Q: This site on FdhE, a bacterial formate dehydrogenase accessory protein, mixes greasy helical side chains with acidic ones, next to the edge of a β-strand. How does a 94-residue minibinder cover the grease while satisfying the charges and backbone groups?

Target: MVAKSDWTEGYCPICGKEPKIGEIRKDEEGKRYLFCHQCGFKWYFYRIKCPFCGNDEQQSLAYFEVEGEERYRVDVCNKCWRYIKTVELPKSSEEPNMDVEDIATLHLDMIAYDEGYN

Starting binder: GERRRRRRERRRELFERARERIEEARKSTDPEEARELIIKVFIIFAAGFMSEDEFEDKLEKIRRALDRGNPEAIFEALERSLEYAEYPVRKHRV

Structure prediction before any mutation:
């Protein structure tokens, strides 16, 4: 499977499925990467854009976080009402196991659901 | 409103039940019992909040992680999730 270096879509370039979780790498000037929920493939995706509907109107994009838990945030789109959890990685961090990170943030899924996001 | 108050009360009850299962798993000397308690914690979290497809996907990933002999990472992840469940939420514009 050959990765597409010029891929700019929000869905997985390998299998076409939606992302499960993302990461922001501070040692790469805040670049965001998404991880496929099906195959786990990692790809770059512009941070000020909804990966689900393509909305890039900054005023309709937001995120929330739990006070005291700086590692995670929840990026939301107020156009399509989808959300994606995001791990904020400090400089020189090894790639975490995203299945573990997804489980470590179940409380964020519940909060997103309470707020009306899917 | 009443709807939001009831959702917060339900969430608090689910978290309390999950904490009880976590404490049982932490004290267990039987690895299979601890594994089943961890799975029960996840099921409690999923009660009424996840679609069937999302539930099955996450459950499969938990089972795979436990089968690979890394239950401590899953246990710690669930504990961390419960620790922050009651903390205030801050919202930001991008």
């Amino acid at each position: 499977m050959v990765a597409k270096s010029d891929w700019t879509e929000g869905y997985c370039p390998i299998c076409g499925k939606e992302p499960k979780i993302g990461e922001i790498r501070k040692d790469e000037e805040g670049k965001r990467y998404l991880f496929c929920h099906q195959c786990g493939f990692k790809w770059y995706f512009y941070r000020i854009k909804c990966p689900f509907c393509g909305n890039d109107e900054q005023q309709s994009l937001a995120y929330f976080e739990v006070e005291g838990e700086e590692r995670y945030r929840v990026d939301v789109c107020n156009k399509c009402w989808r959300y994606i959890k995001t791990v904020e990685l400090p400089k020189s961090s090894e790639e975490p196991n995203m299945d573990v990170e997804d489980i470590a943030t179940l409380h964020l899924d519940m909060i997103a659901y309470d707020e009306g996001y899917n | 409103g009443e709807r939001r108050r009831r959702r917060r009360e339900r969430r608090r009850e689910l978290f309390e039940r999950a904490r009880e299962r976590i404490e049982e798993a932490r004290k267990s000397t039987d690895p299979e019992e601890a594994r089943e308690l961890i799975i029960k914690v996840f099921i409690i979290f999923a009660a009424g909040f996840m679609s069937e497809d999302e539930f099955e996907d996450k459950l499969e990933k938990i089972r795979r992680a436990l089968d690979r002999g890394n239950p401590e990472a899953i246990f710690e992840a669930l504990e961390r999730s419960l620790e922050y469940a009651e903390y205030p939420v801050r919202k930001h514009r991008v």

A: It lays helices against the helical patch and pairs its tail with the strand. All structures and binding effects here come from prediction, not laboratory measurement. Each candidate is made from the incumbent, the best design so far, and compared with it.

Q: Val89, in the binder's strand, rests on target Phe64 and Ile111. Is the Val89Ile variant going to bind worse?

A: No, it is predicted to bind better. Isoleucine keeps those contacts and adds target Glu65, Val66 and Glu115. Its extra carbon probably fills spare room while preserving the branched shape that suits strands. This becomes the incumbent.

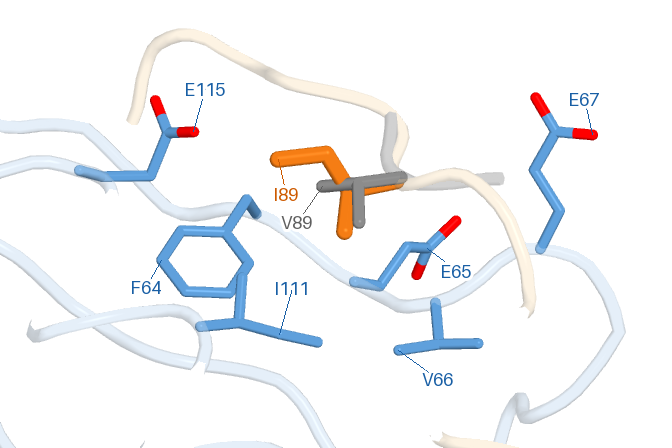
Val89Ile near target Phe64, Val66 and Ile111, with the old side chain gray, the new one orange and target residues blue. In every panel, a dashed line is a polar contact in that particular model; some don't hold up in repeat predictions, and the text doesn't count them.

Q: Binder Lys91 forms a salt bridge with target Glu115. How does Lys91Trp compare with the incumbent?

A: It probably underperforms. Tryptophan spreads over target Ala62, Tyr63, Phe64, Val76, Glu115 and Tyr117, but the salt bridge goes, as does binder Val94's backbone pairing with target Leu61. The added surface apparently cannot repay those losses.

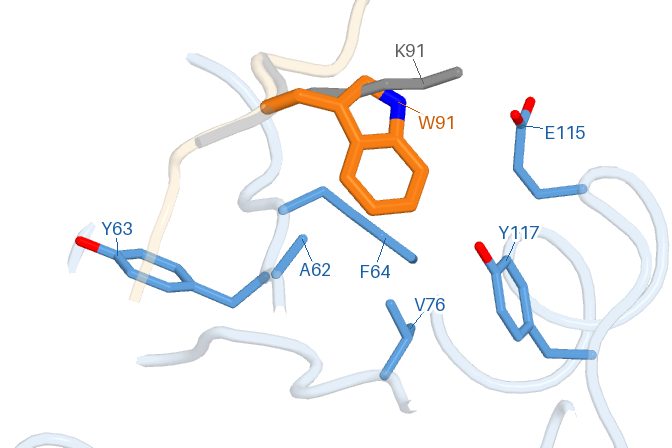
Lys91Trp with target Tyr63, Phe64, Glu115 and Tyr117.

Q: Ser81, in the binder's fourth helix, touches target Ala104 and hydrogen-bonds to His107. Before I order Ser81His, does it hurt?

A: Yes, predicted binding suffers badly. No reliable bound arrangement emerges, so there are no new contacts to read. A ring may be too bulky where the helices approach so closely.

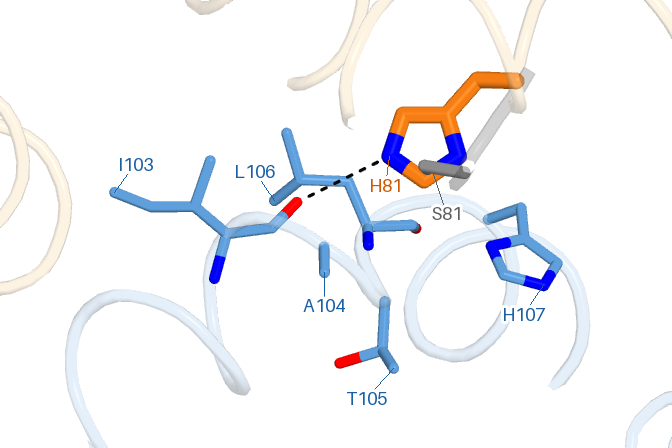
Ser81His with target Ala104, Leu106 and His107.

Q: Pro88, just before the binder's strand, lies against target Glu67 and shares a backbone hydrogen bond with it. Would Pro88Phe be a step backward?

A: Yes, modelled binding worsens greatly. The binder shifts, and phenylalanine meets target Ile111 instead of Glu67. Proline's restricted backbone may be what lines up the strand.

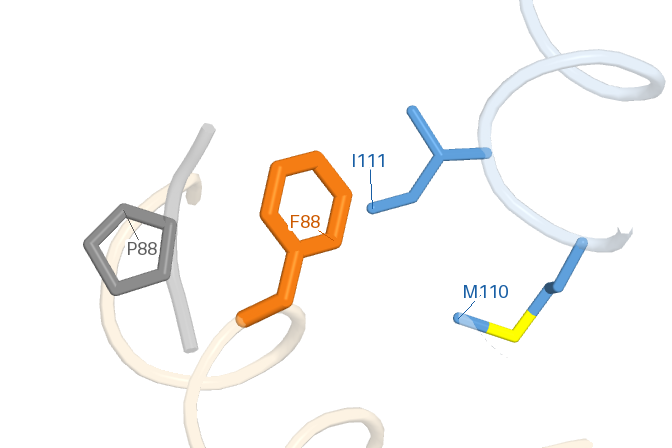
Pro88Phe near target Met110 and Ile111, with the old binder laid onto the new pose.

Q: Binder Ile74, in the fourth helix, only grazes target Ile103. Would Ile74Arg make the binder better?

A: Probably not; it looks far worse, and the complex cannot be placed with confidence. So light a contact hardly explains that. Isoleucine may instead support the binder's own hydrophobic packing.

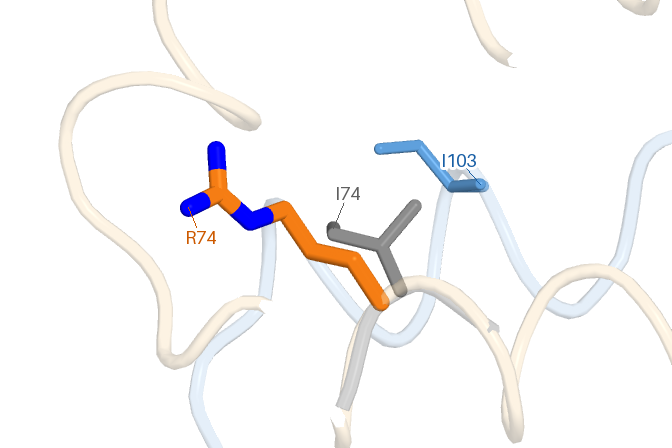
Ile74Arg with target Ile103.

Q: Phe49, in a binder loop, covers target Asp109, Met110 and Tyr113. Is Phe49Leu going to bind worse?

A: Yes, much worse in the prediction. Leucine still reaches Met110 and Tyr113 but not Asp109, and binder Lys58 leaves target Leu106. A broad, flat ring seems to offer something that greasiness alone does not.

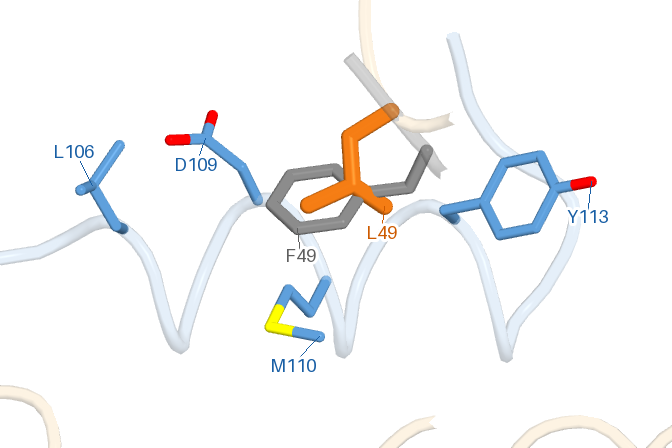
Phe49Leu with target Asp109, Met110 and Tyr113.

Q: Phe42, in the binder's second helix, sits on target Leu106. How does Phe42Tyr measure up?

A: It probably falls far below the incumbent. Tyrosine still touches Leu106, but binder Lys58 loses that residue and binder Ala77 loses target Ile103. The added hydroxyl may crowd a greasy space where burying a polar group is costly.

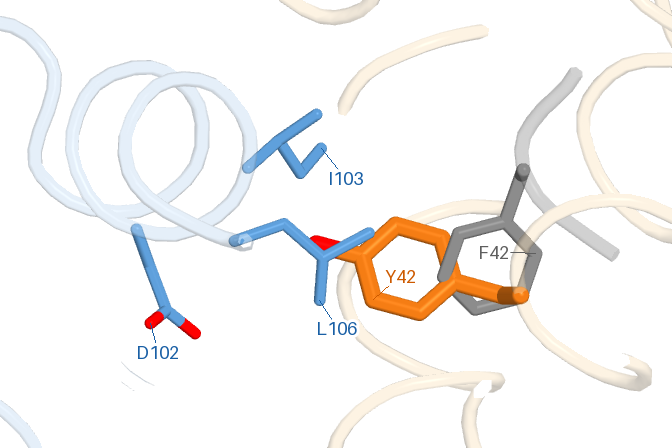
Phe42Tyr with target Asp102, Ile103 and Leu106.

Q: Binder Ala77, in the fourth helix, nestles against target Ile103 and Ala104. Before I order Ala77Arg, does it harm binding?

A: Yes, computed binding suffers. Arginine gains a salt bridge to target Glu101 and a hydrogen bond to Tyr72, but gives up Ile103 and approaches the like-charged target Arg71. Alanine's snug fit seems to be worth more.

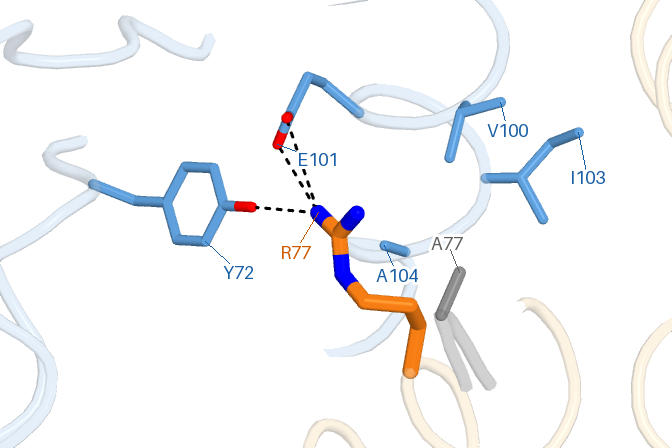
Ala77Arg with target Tyr72, Glu101, Ile103 and Ala104.

Q: Tyr87, in the loop leading to the binder's strand, leans on target Val66. Would Tyr87Gly be a setback?

A: Yes, binding is expected to weaken. Glycine scarcely reaches Val66, and binder Ile89 and Val94 lose target Glu65 and Ile48, respectively. Removing the ring probably both uncovers the valine and loosens the loop.

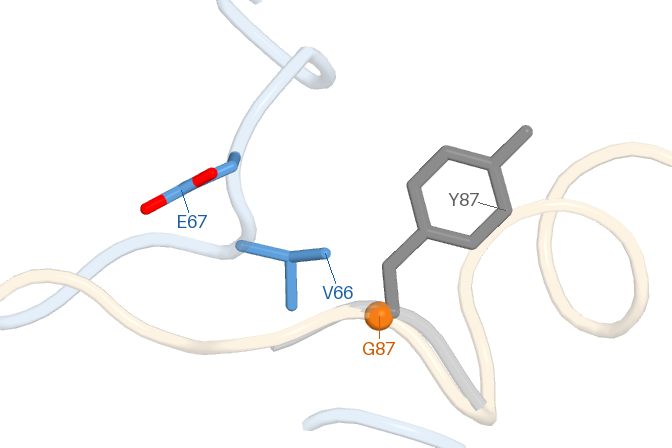
Tyr87Gly with target Val66 and Glu67.

Q: Back to binder Phe49, on target Asp109, Met110 and Tyr113. Would Phe49Arg improve things?

A: Probably not; it looks worse. Arginine retains only Met110, and it is binder Lys58 that pairs with Asp109. Both leucine and arginine fall short here, which suggests a preference for the aromatic ring.

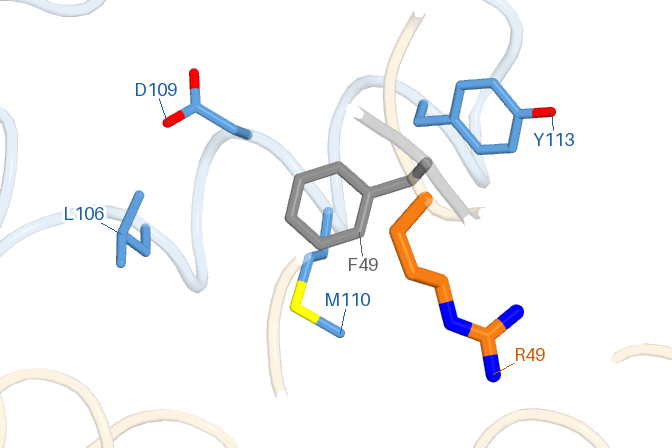
Phe49Arg with target Asp109, Met110 and Tyr113.

Q: Arg90, in the binder's strand, pairs with target Glu65 through the backbone and rests on Glu67. Is Arg90Asp going to bind worse?

A: Yes, worse by prediction. The backbone bond survives, but aspartate loses Glu67 and puts a negative charge near Glu65. Repulsion from this acidic edge is the likely cause.

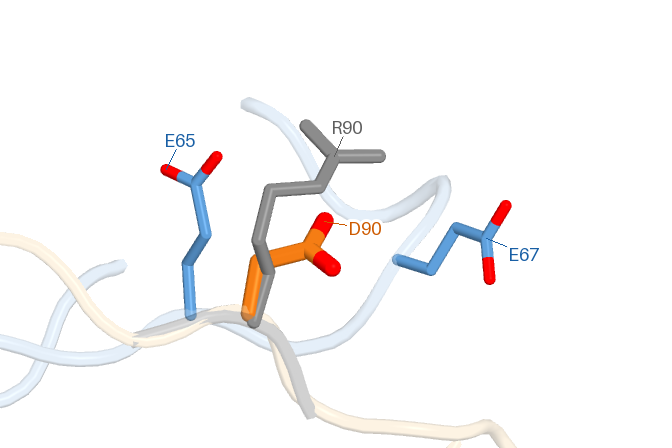
Arg90Asp with target Glu65 and Glu67.

Q: Binder Leu78, in the fourth helix, presses on target Ile103. How does Leu78Met fare against the incumbent?

A: It probably underperforms by a wide margin. Methionine touches the same residue, so the contacts leave this unexplained. Leucine's branched, less flexible shape may matter.

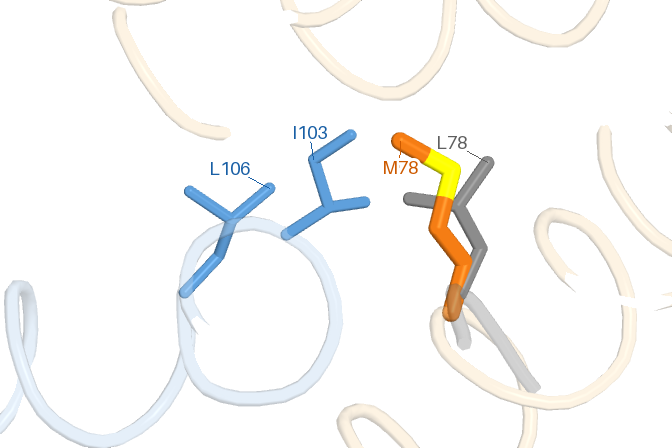
Leu78Met with target Ile103 and Leu106.

Q: Binder Tyr84, in the same helix, spans target Val66, Gly68, Glu69 and His107, hydrogen-bonding to the Gly68 backbone. Before I order Tyr84Val, does it hurt?

A: Yes, predicted binding drops sharply. Valine keeps only His107. It appears too short to bridge the target's helix and loop, and it has no hydroxyl to offer.

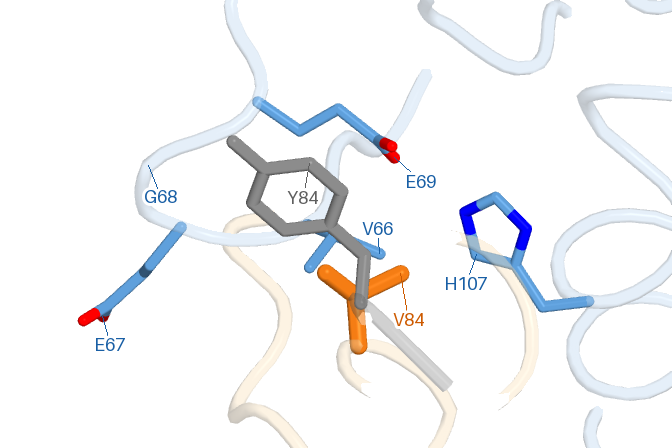
Tyr84Val with target Val66, Gly68, Glu69 and His107.

Q: Binder Ser81 again, touching target Ala104 and hydrogen-bonded to His107. Would Ser81Phe be a step backward?

A: Yes, modelled binding worsens. Phenylalanine lands on target Leu106 and Met110 without serine's hydrogen bonds, while binder Phe15, Phe45 and Leu78 lose hydrophobic contacts. Together with the histidine result, this suggests there is little room for a ring.

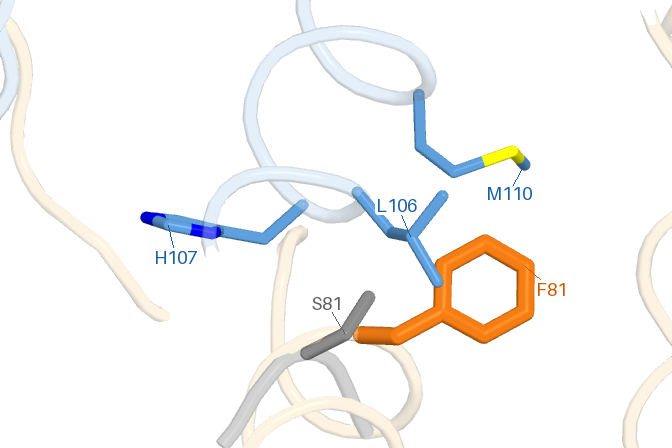
Ser81Phe near target Leu106, His107 and Met110, with the old binder laid onto the new pose.

Q: And binder Ile74, which just brushes target Ile103: would Ile74Ala make the binder better?

A: Probably not; it looks much worse. Alanine makes no lasting target contact. Binder lysines gain salt bridges, but binder Leu78 loses target Ile103 and Ser81 loses a hydrogen bond to target His107. Since arginine also does poorly, a sizeable hydrophobic residue may be needed to seat this helix.

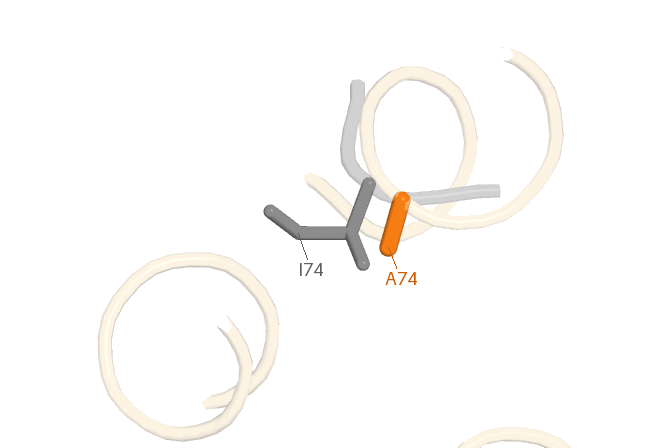
Ile74Ala, with the old binder laid onto the new pose and no target residue close enough to draw.

Q: Return to binder Pro88, with its packing and backbone bond to target Glu67. Is Pro88Ile going to bind worse?

A: Yes, the prediction is far worse, with no dependable docking. Neither hydrophobic replacement stands in for proline, which again points to backbone shape.

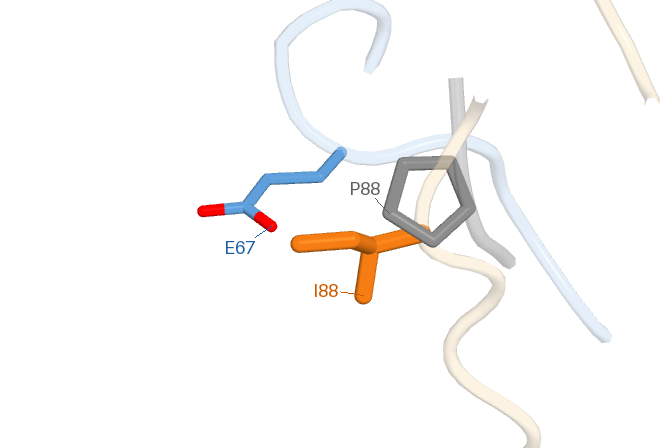
Pro88Ile with target Glu67.

Q: His92, in the binder's strand, pairs with the target Tyr63 backbone, lies on Tyr63 and Glu65, and hydrogen-bonds to Glu65. How does His92Tyr compare with the incumbent?

A: It probably outperforms it. Tyrosine keeps the same contacts, so they do not explain the gain, though a larger ring may cover the strand better. Elsewhere, binder Lys58 and Lys61 gain salt bridges to target Asp109 and Asp102, while some helical contacts slip. The new incumbent carries Val89Ile + His92Tyr.

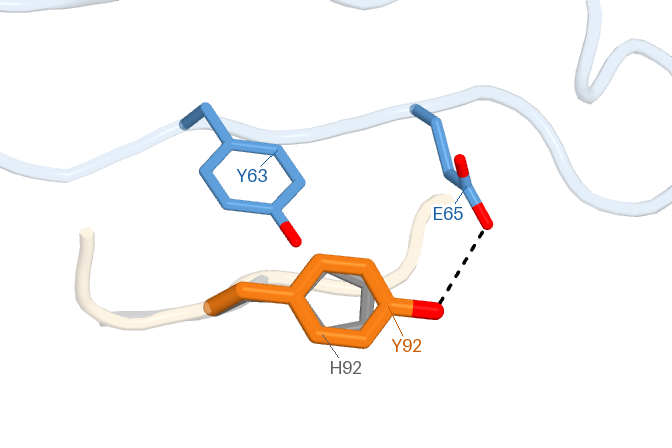
His92Tyr with target Tyr63 and Glu65.

Q: Gly69, in the loop before the binder's fourth helix, has no consistent target contact. Before I order Gly69Tyr, does it hurt?

A: No, it is predicted to help. Tyrosine settles against target Asn97 and Asp99 and hydrogen-bonds to the latter, probably extending the interface at its rim. The pose also adjusts, bringing binder Arg11 onto target Met110 and binder Phe45 from Met110 to target His107. This candidate becomes the incumbent.

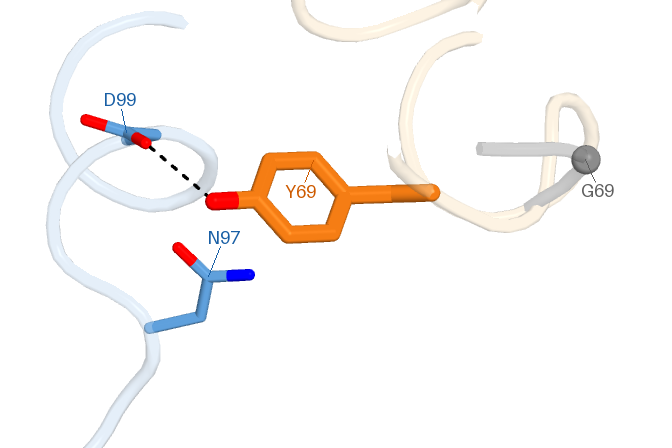
Gly69Tyr near target Asn97 and Asp99, with the old binder laid onto the new pose.

Q: Which design comes out best overall?

A: The one carrying Gly69Tyr + Val89Ile + His92Tyr. It is predicted to bind far better than the start, with a confidently modelled interface.

Final binder: GERRRRRRERRRELFERARERIEEARKSTDPEEARELIIKVFIIFAAGFMSEDEFEDKLEKIRRALDRYNPEAIFEALERSLEYAEYPIRKYRV

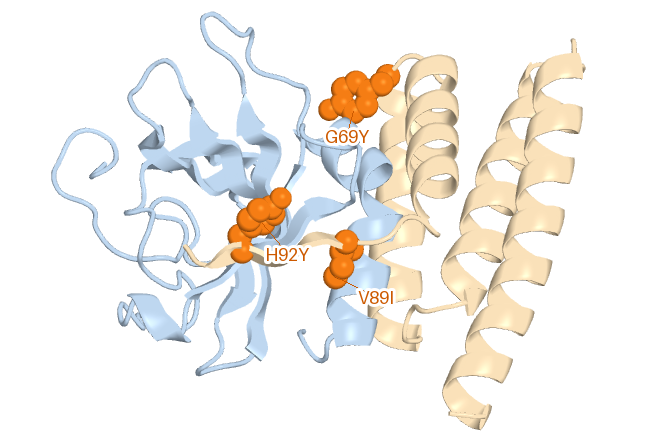
The whole final complex, with the target pale blue, the binder pale orange and the side chains that differ from the start as orange spheres.

Q: What does this target want from a binder?

A: The predictions favor closely fitted hydrophobic cover for target Ile103, Leu106 and Met110, supplied by binder Phe42, Phe49, Ile74 and Leu78. They favor small residues, binder Ala77 and Ser81, where the helices meet, with serine hydrogen-bonding to target His107.

Along the target's strand, they favor backbone pairing led in by binder Pro88, with Ile89 against target Phe64 and Ile111. Tyrosines suit binder positions 69, 84, 87 and 92, where rings can lie across the surface. Positive residues, binder Arg90 and Lys91, suit the neighborhood of target Glu65, Glu67 and Glu115.

They disfavor bulk at the close helical approach, a hydroxyl on binder Phe42, negative charge beside the acidic strand, and removal of the proline or the covering rings. Extra contacts are a poor bargain when they displace existing ones, and even mild substitutions around the hydrophobic patch can carry a large predicted cost.